Shaping a minibinder against a Ruminococcus single-stranded DNA-binding protein

How can a small protein meet an exposed strand edge and a neighbouring helix at the same time? This site on a single-stranded DNA-binding protein from Ruminococcus offers backbone groups that need hydrogen-bond partners, aromatic rings that favor nonpolar cover, and charges of both signs. Every structure and binding effect described here is inferred by computation, not observed in an experiment.

The target sequence is: MLNKFLVAGRMTADPEIKTVGDNRLCKFTIACERPKRKGEEKTETDFFTCTAWNRNADVVVDWFGKGDIITLVGAVHINQYEKNGEKRNSTEVKVEEIHFSGGKKNNNTNAGSDEEPLF

The starting binder, 64 residues long, is: GERTRLFRVIFDKDEVTPEQLARMIRYLYRLVRRDYGLSDDDGVVVVPEYDDDTVTLDAYYYDQ

Here is the predicted structure of the unmutated complex.
């Protein structure tokens, strides 16, 4: 079944990576402003919780920091859990593909290389 | 031999310098070799592809 979610937004914090069993996990939130309506001074902002595993987690942690724009292709996962006897849903974007598509505000990956691209 | 795409990243052409691109190519090469437990002699290549607006980097494994 098709489940694709495309979104670009700004990292709300520096990402952190942790080990879960034999896997690596990076959970992070991106802020996505909605288009400003005519005559409005404020825009609404959507916050998406994203999960990246393994190679995708490594790329997020190594190449993105707070304020950086990140573009994602992923899938929406809705996880059910129970709190105080009540069933609840947690909506997350599982990262499948990462695009470098925006201006940087914090560049921790700026160590230079003179090496030419392979063709 | 056959080749399998292991990983892909995509850049807006105007948002990446040649130095950043070169660094990402090396990073992807090391990343996929480490993650798949590949040796220096295994067939891994990182292939850039350019279109009007983007550069796509694909890391491939090929079975020898």
């Amino acid at each position: 079944m098709l489940n694709k979610f495309l979104v670009a937004g700004r990292m709300t914090a520096d990402p952190e990576i942790k080990t879960v069993g034999d896997n690596r996990l990076c959970k992070f939130t991106i802020a996505c402003e909605r288009p400003k309506r005519k005559g409005e001074e404020k825009t609404e902002t959507d916050f998406f919780t994203c999960t990246a595993w393994n190679r995708n987690a490594d790329v997020v942690v190594d190449w993105f920091g707070k304020g950086d724009i990140i573009t994602l292709v992923g899938a929406v996962h809705i996880n059910q859990y129970e709190k105080n006897g009540e069933k609840r849903n947690s909506t997350e974007v599982k990262v499948e593909e990462i695009h470098f598509s925006g201006g940087k505000k914090n560049n921790n990956t700026n160590a230079g290389s003179d090496e030419e691209p392979l063709f | 031999g056959e080749r399998t795409r292991l990983f892909r990243v995509i850049f807006d052409k105007d948002e990446v310098t040649p130095e950043q691109l070169a660094r990402m190519i090396r990073y992807l090469y090391r990343l996929v070799r480490r993650d798949y437990g590949l040796s220096d002699d295994d067939g891994v290549v990182v292939v850039p592809e350019y279109d009007d607006d983007t550069v796509t980097l694909d890391a491939y494994y090929y079975d020898q």

At the outset, the binder's first strand runs along target H99, F100 and S101, while its first helix faces target R55, D58, D62 and W63. Each step mutates the current lead, meaning the best design so far, and is compared with it. Mutations always refer to binder residues.

Step 1. Let's talk about D12→Y, which is predicted to help binding. On the binder's first strand, D12 makes a backbone hydrogen bond with target F100 and rests against S101. Tyrosine keeps both, and also lies against target H99 and hydrogen bonds to it. A large ring with a polar tip plausibly suits that histidine better than a short acid does. Y12 is carried forward.

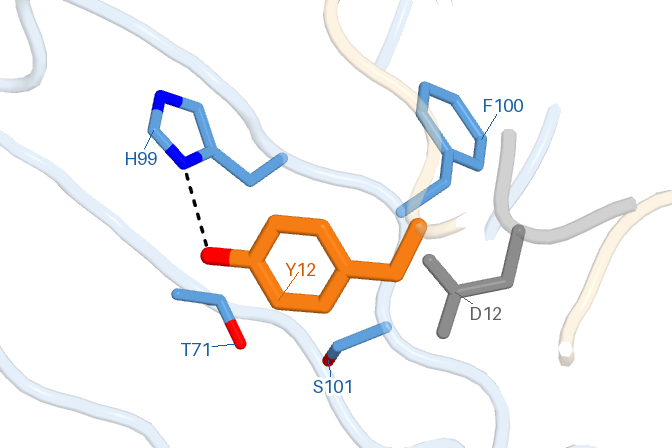
D12→Y near target H99, F100 and S101, with the old side chain in gray, the new one in orange and target residues in blue. In every panel, a dashed line is a polar contact in that particular model; the text goes by what most predictions agree on, which may be fewer bonds.

Step 2. Given Y12→V + Y27→K, the model would expect greatly diminished binding. No reliable complex emerges, so the new contacts are unknown. In the lead, Y12 engages target H99, while helix residue Y27 lies against target D62 and W63 and hydrogen bonds to D62 and the backbone of D58. Either missing ring could be responsible, and both tyrosines stay.

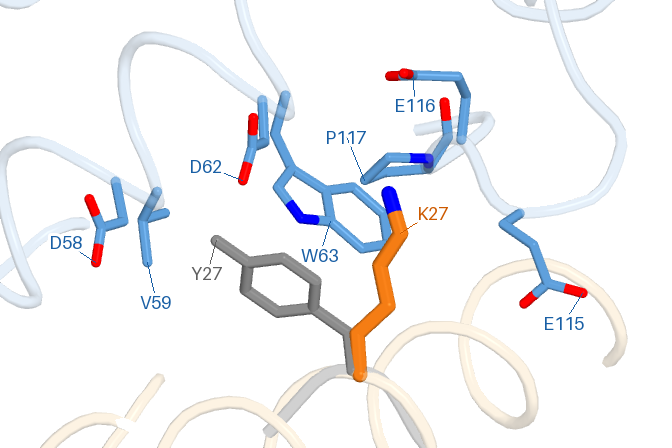
Y27→K, overlaid on the earlier pose, near target D58, V59, D62 and W63.

Step 3. If F11→I is made, the binder is predicted to bind about equally well. Like phenylalanine, isoleucine at this strand position leans on target F100, and it also reaches F119. Elsewhere, binder I10 gains backbone bonding to target I98 and binder M24 meets F119, but binder D35 approaches the like-charged target D58. These shifts may offset each other. The lead keeps F11.

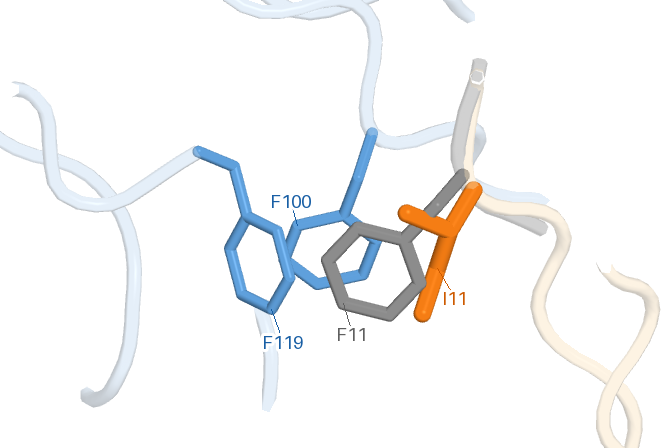
F11→I beside target F100 and F119.

Step 4. Against the target, the Y27→N + R30→Y form is predicted to perform far worse than the current lead. It has no dependable placement. Both positions are on the first helix, where R30 only grazes target E115 and Y27 is well engaged. Asparagine can hydrogen bond but offers no broad face to target W63, a possible cause that cannot be separated from the change at 30. Neither is kept.

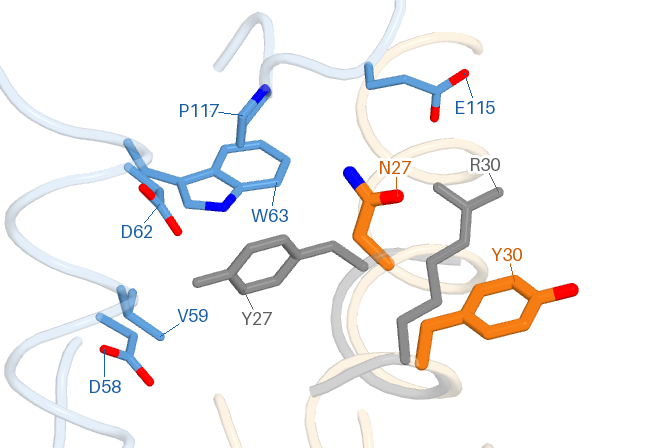
Y27→N + R30→Y, overlaid on the earlier pose, near target D58, D62, W63 and E115.

Step 5. When F7→T is introduced, the predicted complex is much weaker. F7 reaches from the first strand to R55, N56 and V59 on the target helix, whereas the threonine variant finds no convincing binding mode. A small, partly polar side chain probably covers this patch too poorly. The mutation is dropped.

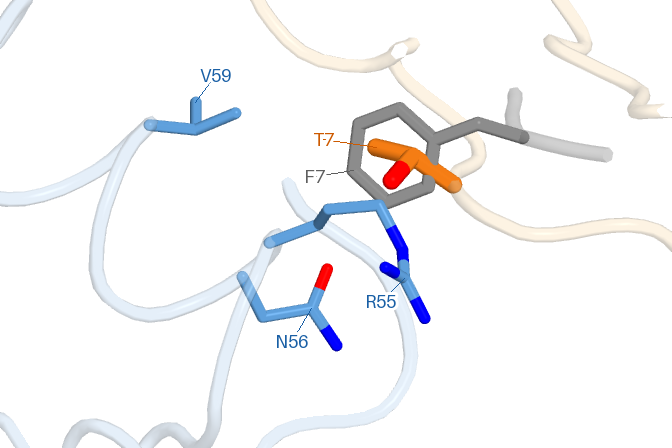
F7→T beside target R55, N56 and V59.

Step 6. Let's talk about I10→V, which the model expects to help binding. Valine retains isoleucine's contact with target H99 and its backbone bond to F100, and adds backbone bonding to I98. Binder R8 also settles against target E97. Both side chains are branched and suit a strand, but the smaller one may let the two strands close up further along their length. V10 joins the lead.

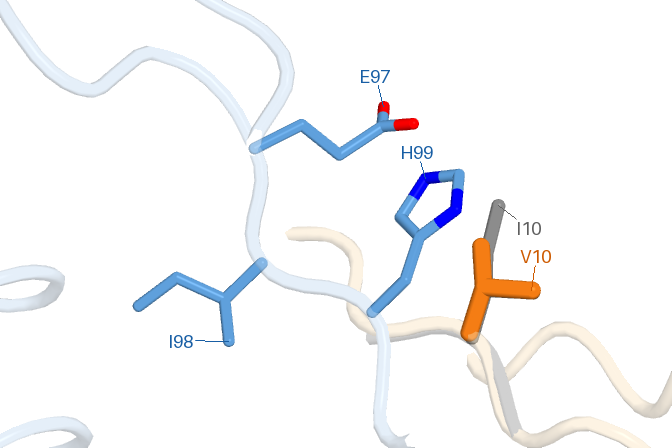
I10→V beside target E97, I98 and H99.

Step 7. Given R8→N + Y27→N, the model would expect sharply diminished binding. The variant cannot be placed with confidence. It gives up the strand arginine that lies against target E97 and the helix tyrosine that covers target D62 and W63. Suspicion falls on Y27 again, although it has not been changed alone. The lead is unchanged.

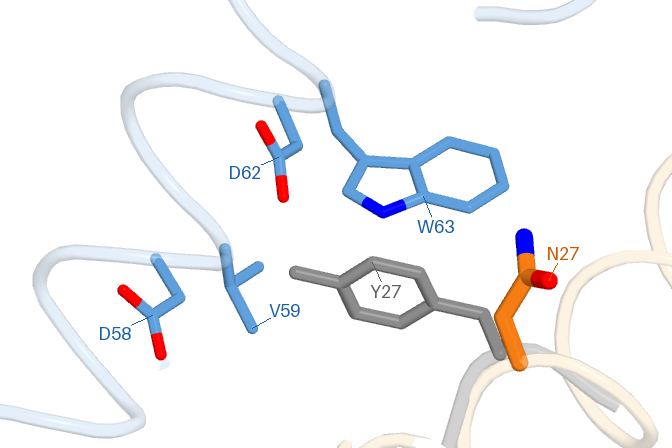
Y27→N, overlaid on the earlier pose, near target D58, V59, D62 and W63.

Step 8. If L6→E is made, the binder is predicted to bind far worse. L6, on the first strand, only brushes target R55, and the glutamate variant yields no trustworthy pose. An acid near an arginine looks attractive, and so light a contact does not explain the loss. Leucine may help support the binder's own strand, and it stays.

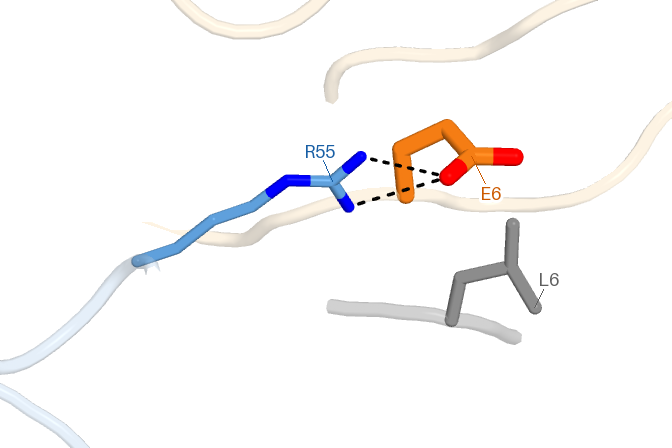
L6→E beside target R55.

Step 9. Against the target, the E15→K form is predicted to perform on a par with the current lead. This loop position touches target S101 and G102 with either side chain. Both are uncharged, which may be why reversing the charge matters little. Binder Y12 loses its contacts with target H99, with no evident net cost. The mutation is not adopted here.

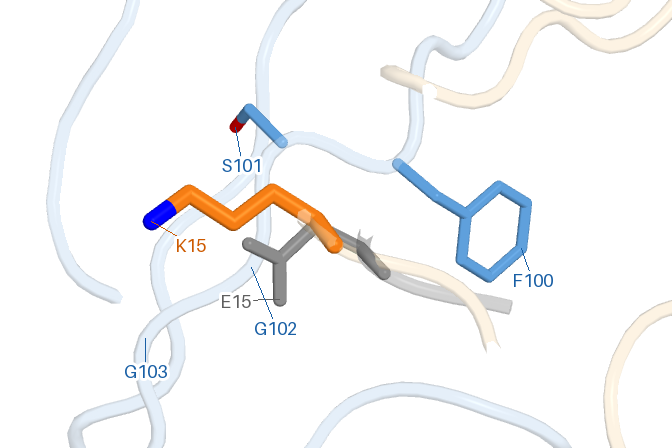
E15→K near target S101 and G102.

Step 10. When Y12→A is introduced, the modelled complex is much weaker. Alanine preserves the backbone bond to target F100 and the contact with S101, but cannot reach H99. Since step 9 loses the H99 contacts without a penalty, they are probably only part of the explanation. Tyrosine's bulk and its preference for strands may also count. Y12 remains.

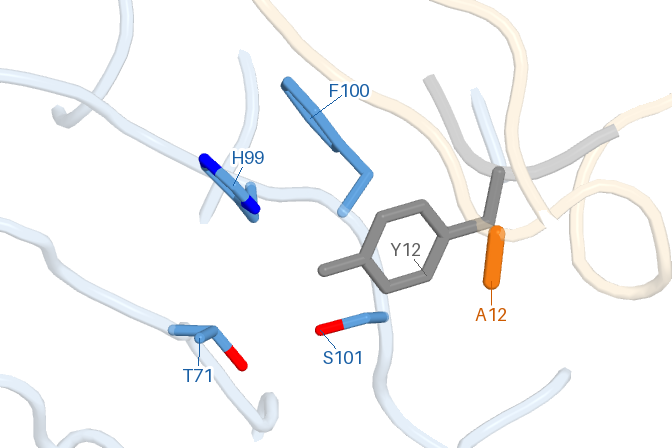
Y12→A near target H99, F100 and S101.

Step 11. Let's talk about E15→K + Q20→M, a pair predicted to help binding. K15 stays against target S101 and G102, and binder Y12 again lets go of H99. Because E15→K alone is neutral, the gain points to M20, by itself or together with the lysine. Yet neither glutamine nor methionine at this first-helix position holds a consistent target contact here, so the contacts leave the gain unexplained. Both mutations are carried forward.

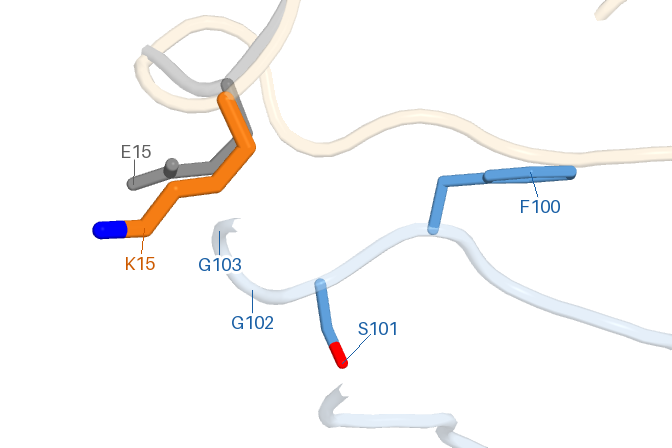
E15→K near target F100, S101 and G102.

Step 12. Given L31→N, the model would expect severely diminished binding. L31 sits on the first helix against target R55 and D58, and with asparagine no credible complex forms. Charged residues have nonpolar stems, which leucine can cover. Asparagine is more polar and less favorable in a helix, and either property could hurt. L31 is retained.

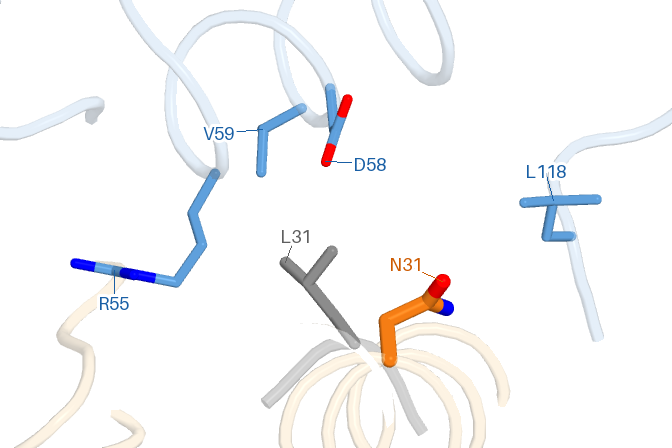
L31→N, overlaid on the earlier pose, near target R55, D58 and V59.

Step 13. If F7→I + V16→T is made, the binder is predicted to bind far better. I7 keeps target R55 and N56 but gives up V59, while loop position 16 has no lasting target contact before or after. Binder L6 now lies against R55 and hydrogen bonds to it through its own backbone, and binder R8 forms a salt bridge with target E97. Binder D35 and Y36 stop nestling against R55, and Y36 loses its hydrogen bond to it.

A compact hydrophobic residue at 7 may seat the strand more closely, supplying nonpolar surface that threonine lacks in step 5. Neither mutation is tested alone, however, so the credit is shared, and both enter the lead.

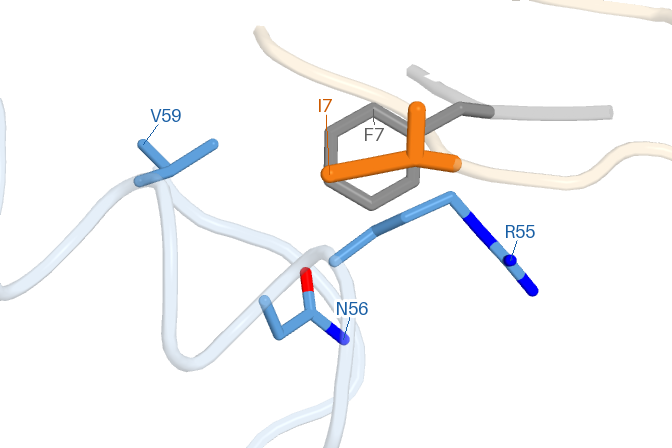
F7→I beside target R55, N56 and V59.

Step 14. Against the target, the V9→M + L31→K form is predicted to perform far worse than the current lead. Its placement is unresolved. V9, on the strand, normally meets target F100, and the longer methionine could crowd it. Lysine at 31 might pair with target D58, but would also bring positive charge near R55. Either could be the cause, and both are discarded.

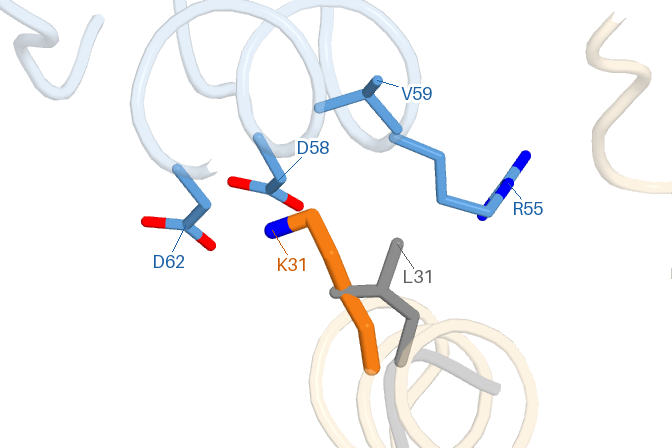
L31→K, overlaid on the earlier pose, near target R55, D58 and D62.

Step 15. When M24→K + L31→W is introduced, the predicted complex is much weaker. No well-defined pose results. Helix residue M24 lies against target W63 and F100, so lysine could bury a charge there, while tryptophan may be too large for leucine's place by target R55 and D58. The two effects cannot be told apart, and the lead stands.

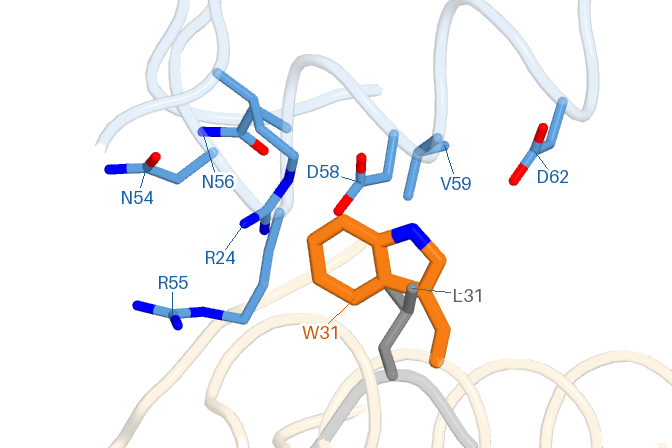
L31→W, overlaid on the earlier pose, near target R55, D58 and V59.

Step 16. Let's talk about V47→I, which leaves predicted binding essentially unchanged. Neither residue at this second-strand position makes a persistent target contact. Binder M20, which touches target L118 in the current lead, loses that contact without a clear cost. V47 stays.

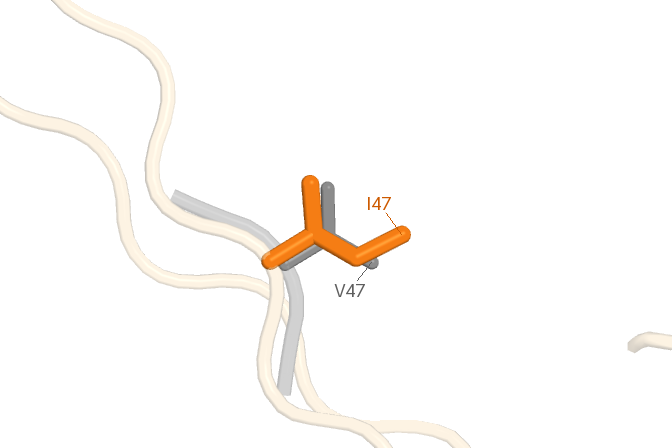
V47→I, with no target residue close enough to draw.

Step 17. Given E2→S, the model would expect largely unaltered binding. This loop position near the binder's N terminus has no stable target contact in either form, so its charge seems to contribute little. E2 is kept.

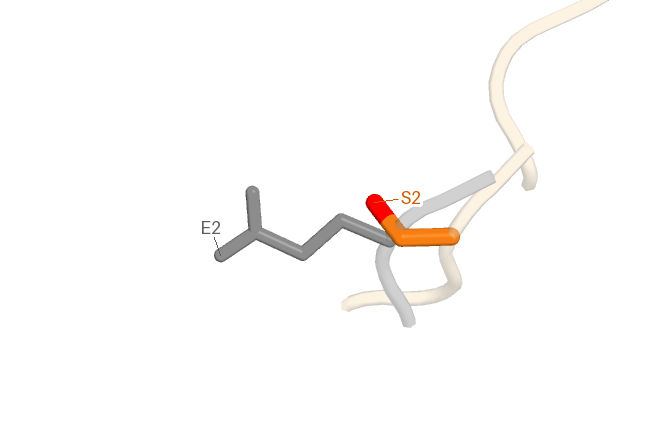
E2→S, with no target residue near enough to show.

Step 18. If T17→S is made, the binder is predicted to bind about equally well. The swap removes a methyl group from a loop residue that does not regularly touch the target. Binder M20 slips away from target L118 and F119, suggesting that those contacts are dispensable. The lead keeps T17.

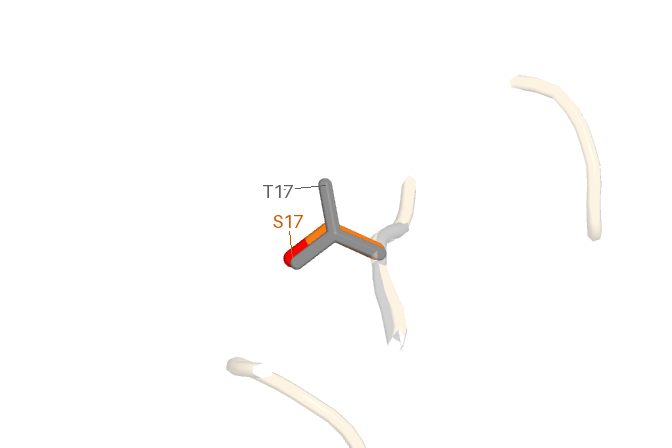
T17→S, with the old binder overlaid on the new pose and no target residue within drawing range.

Step 19. Against the target, the I7→K + M24→F form is predicted to perform far worse than the current lead. The model settles on no reliable arrangement. Lysine replaces the hydrophobic strand contact with target R55 and N56, putting like charges close together. Rigid phenylalanine may also fit against target W63 and F100 less readily than flexible methionine. Blame cannot be assigned, and neither is kept.

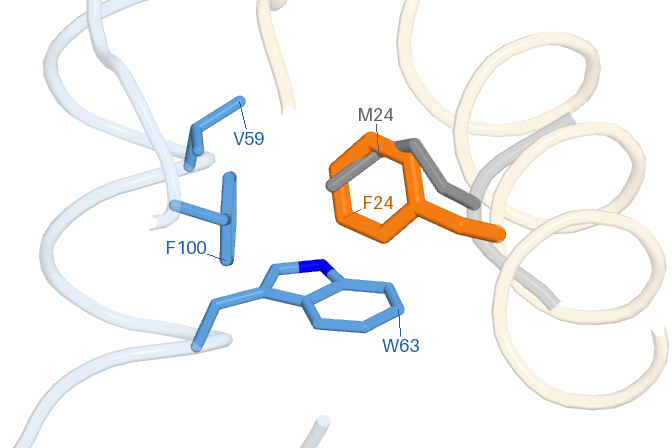
M24→F, overlaid on the earlier pose, near target V59, W63 and F100.

The best design overall is the lead from step 13, carrying F7→I + I10→V + D12→Y + E15→K + V16→T + Q20→M. It is predicted to bind far better than the starting binder, with a confidently modelled interface. In that model, binder Y12 again engages target H99, and binder M20 lies against target W63, L118 and F119.

Its sequence is: GERTRLIRVVFYKDKTTPEMLARMIRYLYRLVRRDYGLSDDDGVVVVPEYDDDTVTLDAYYYDQ

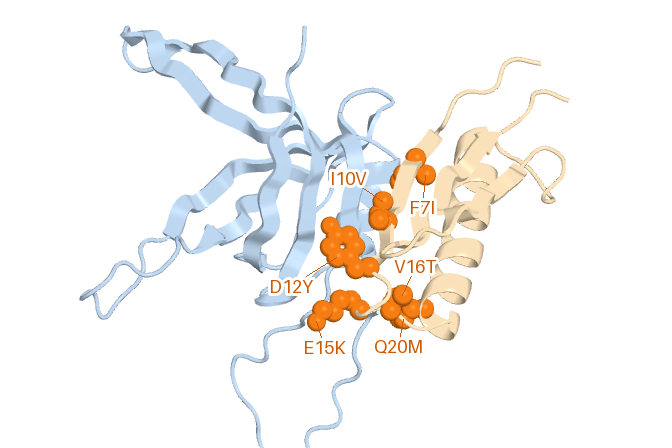
The whole final complex, with the target in pale blue, the binder in pale orange and side chains that differ from the start as orange spheres.

What does this target want? The predictions favor a binder strand that pairs with the backbone of target I98 and F100, using a compact valine at 10 and a tyrosine at 12 beside target H99. Along that strand, they favor leucine at 6 and a hydrophobic residue at 7 by target R55, arginine at 8 opposite target E97, and nonpolar residues at 9 and 11 against target F100.

On the binder helix, they favor leucine at 31 over target R55 and D58, and methionine at 20. Methionine at 24 and tyrosine at 27 also appear suited to the surface around target W63, although they, like positions 8 and 9, are changed only in pairs. Binder R34 and D35 supply salt bridges, the first to target D58 and the second to target R24 and R55, though each also sits near a like charge.

The predictions argue against an acid at 6, polar or charged replacements at 7 and 31, and shrinking the tyrosine at 12 to alanine. The changes tried alone at 2, 11, 15, 17 and 47 make little predicted difference. Overall, the favored binder combines backbone pairing with well-fitted nonpolar side chains, even where the target surface is charged.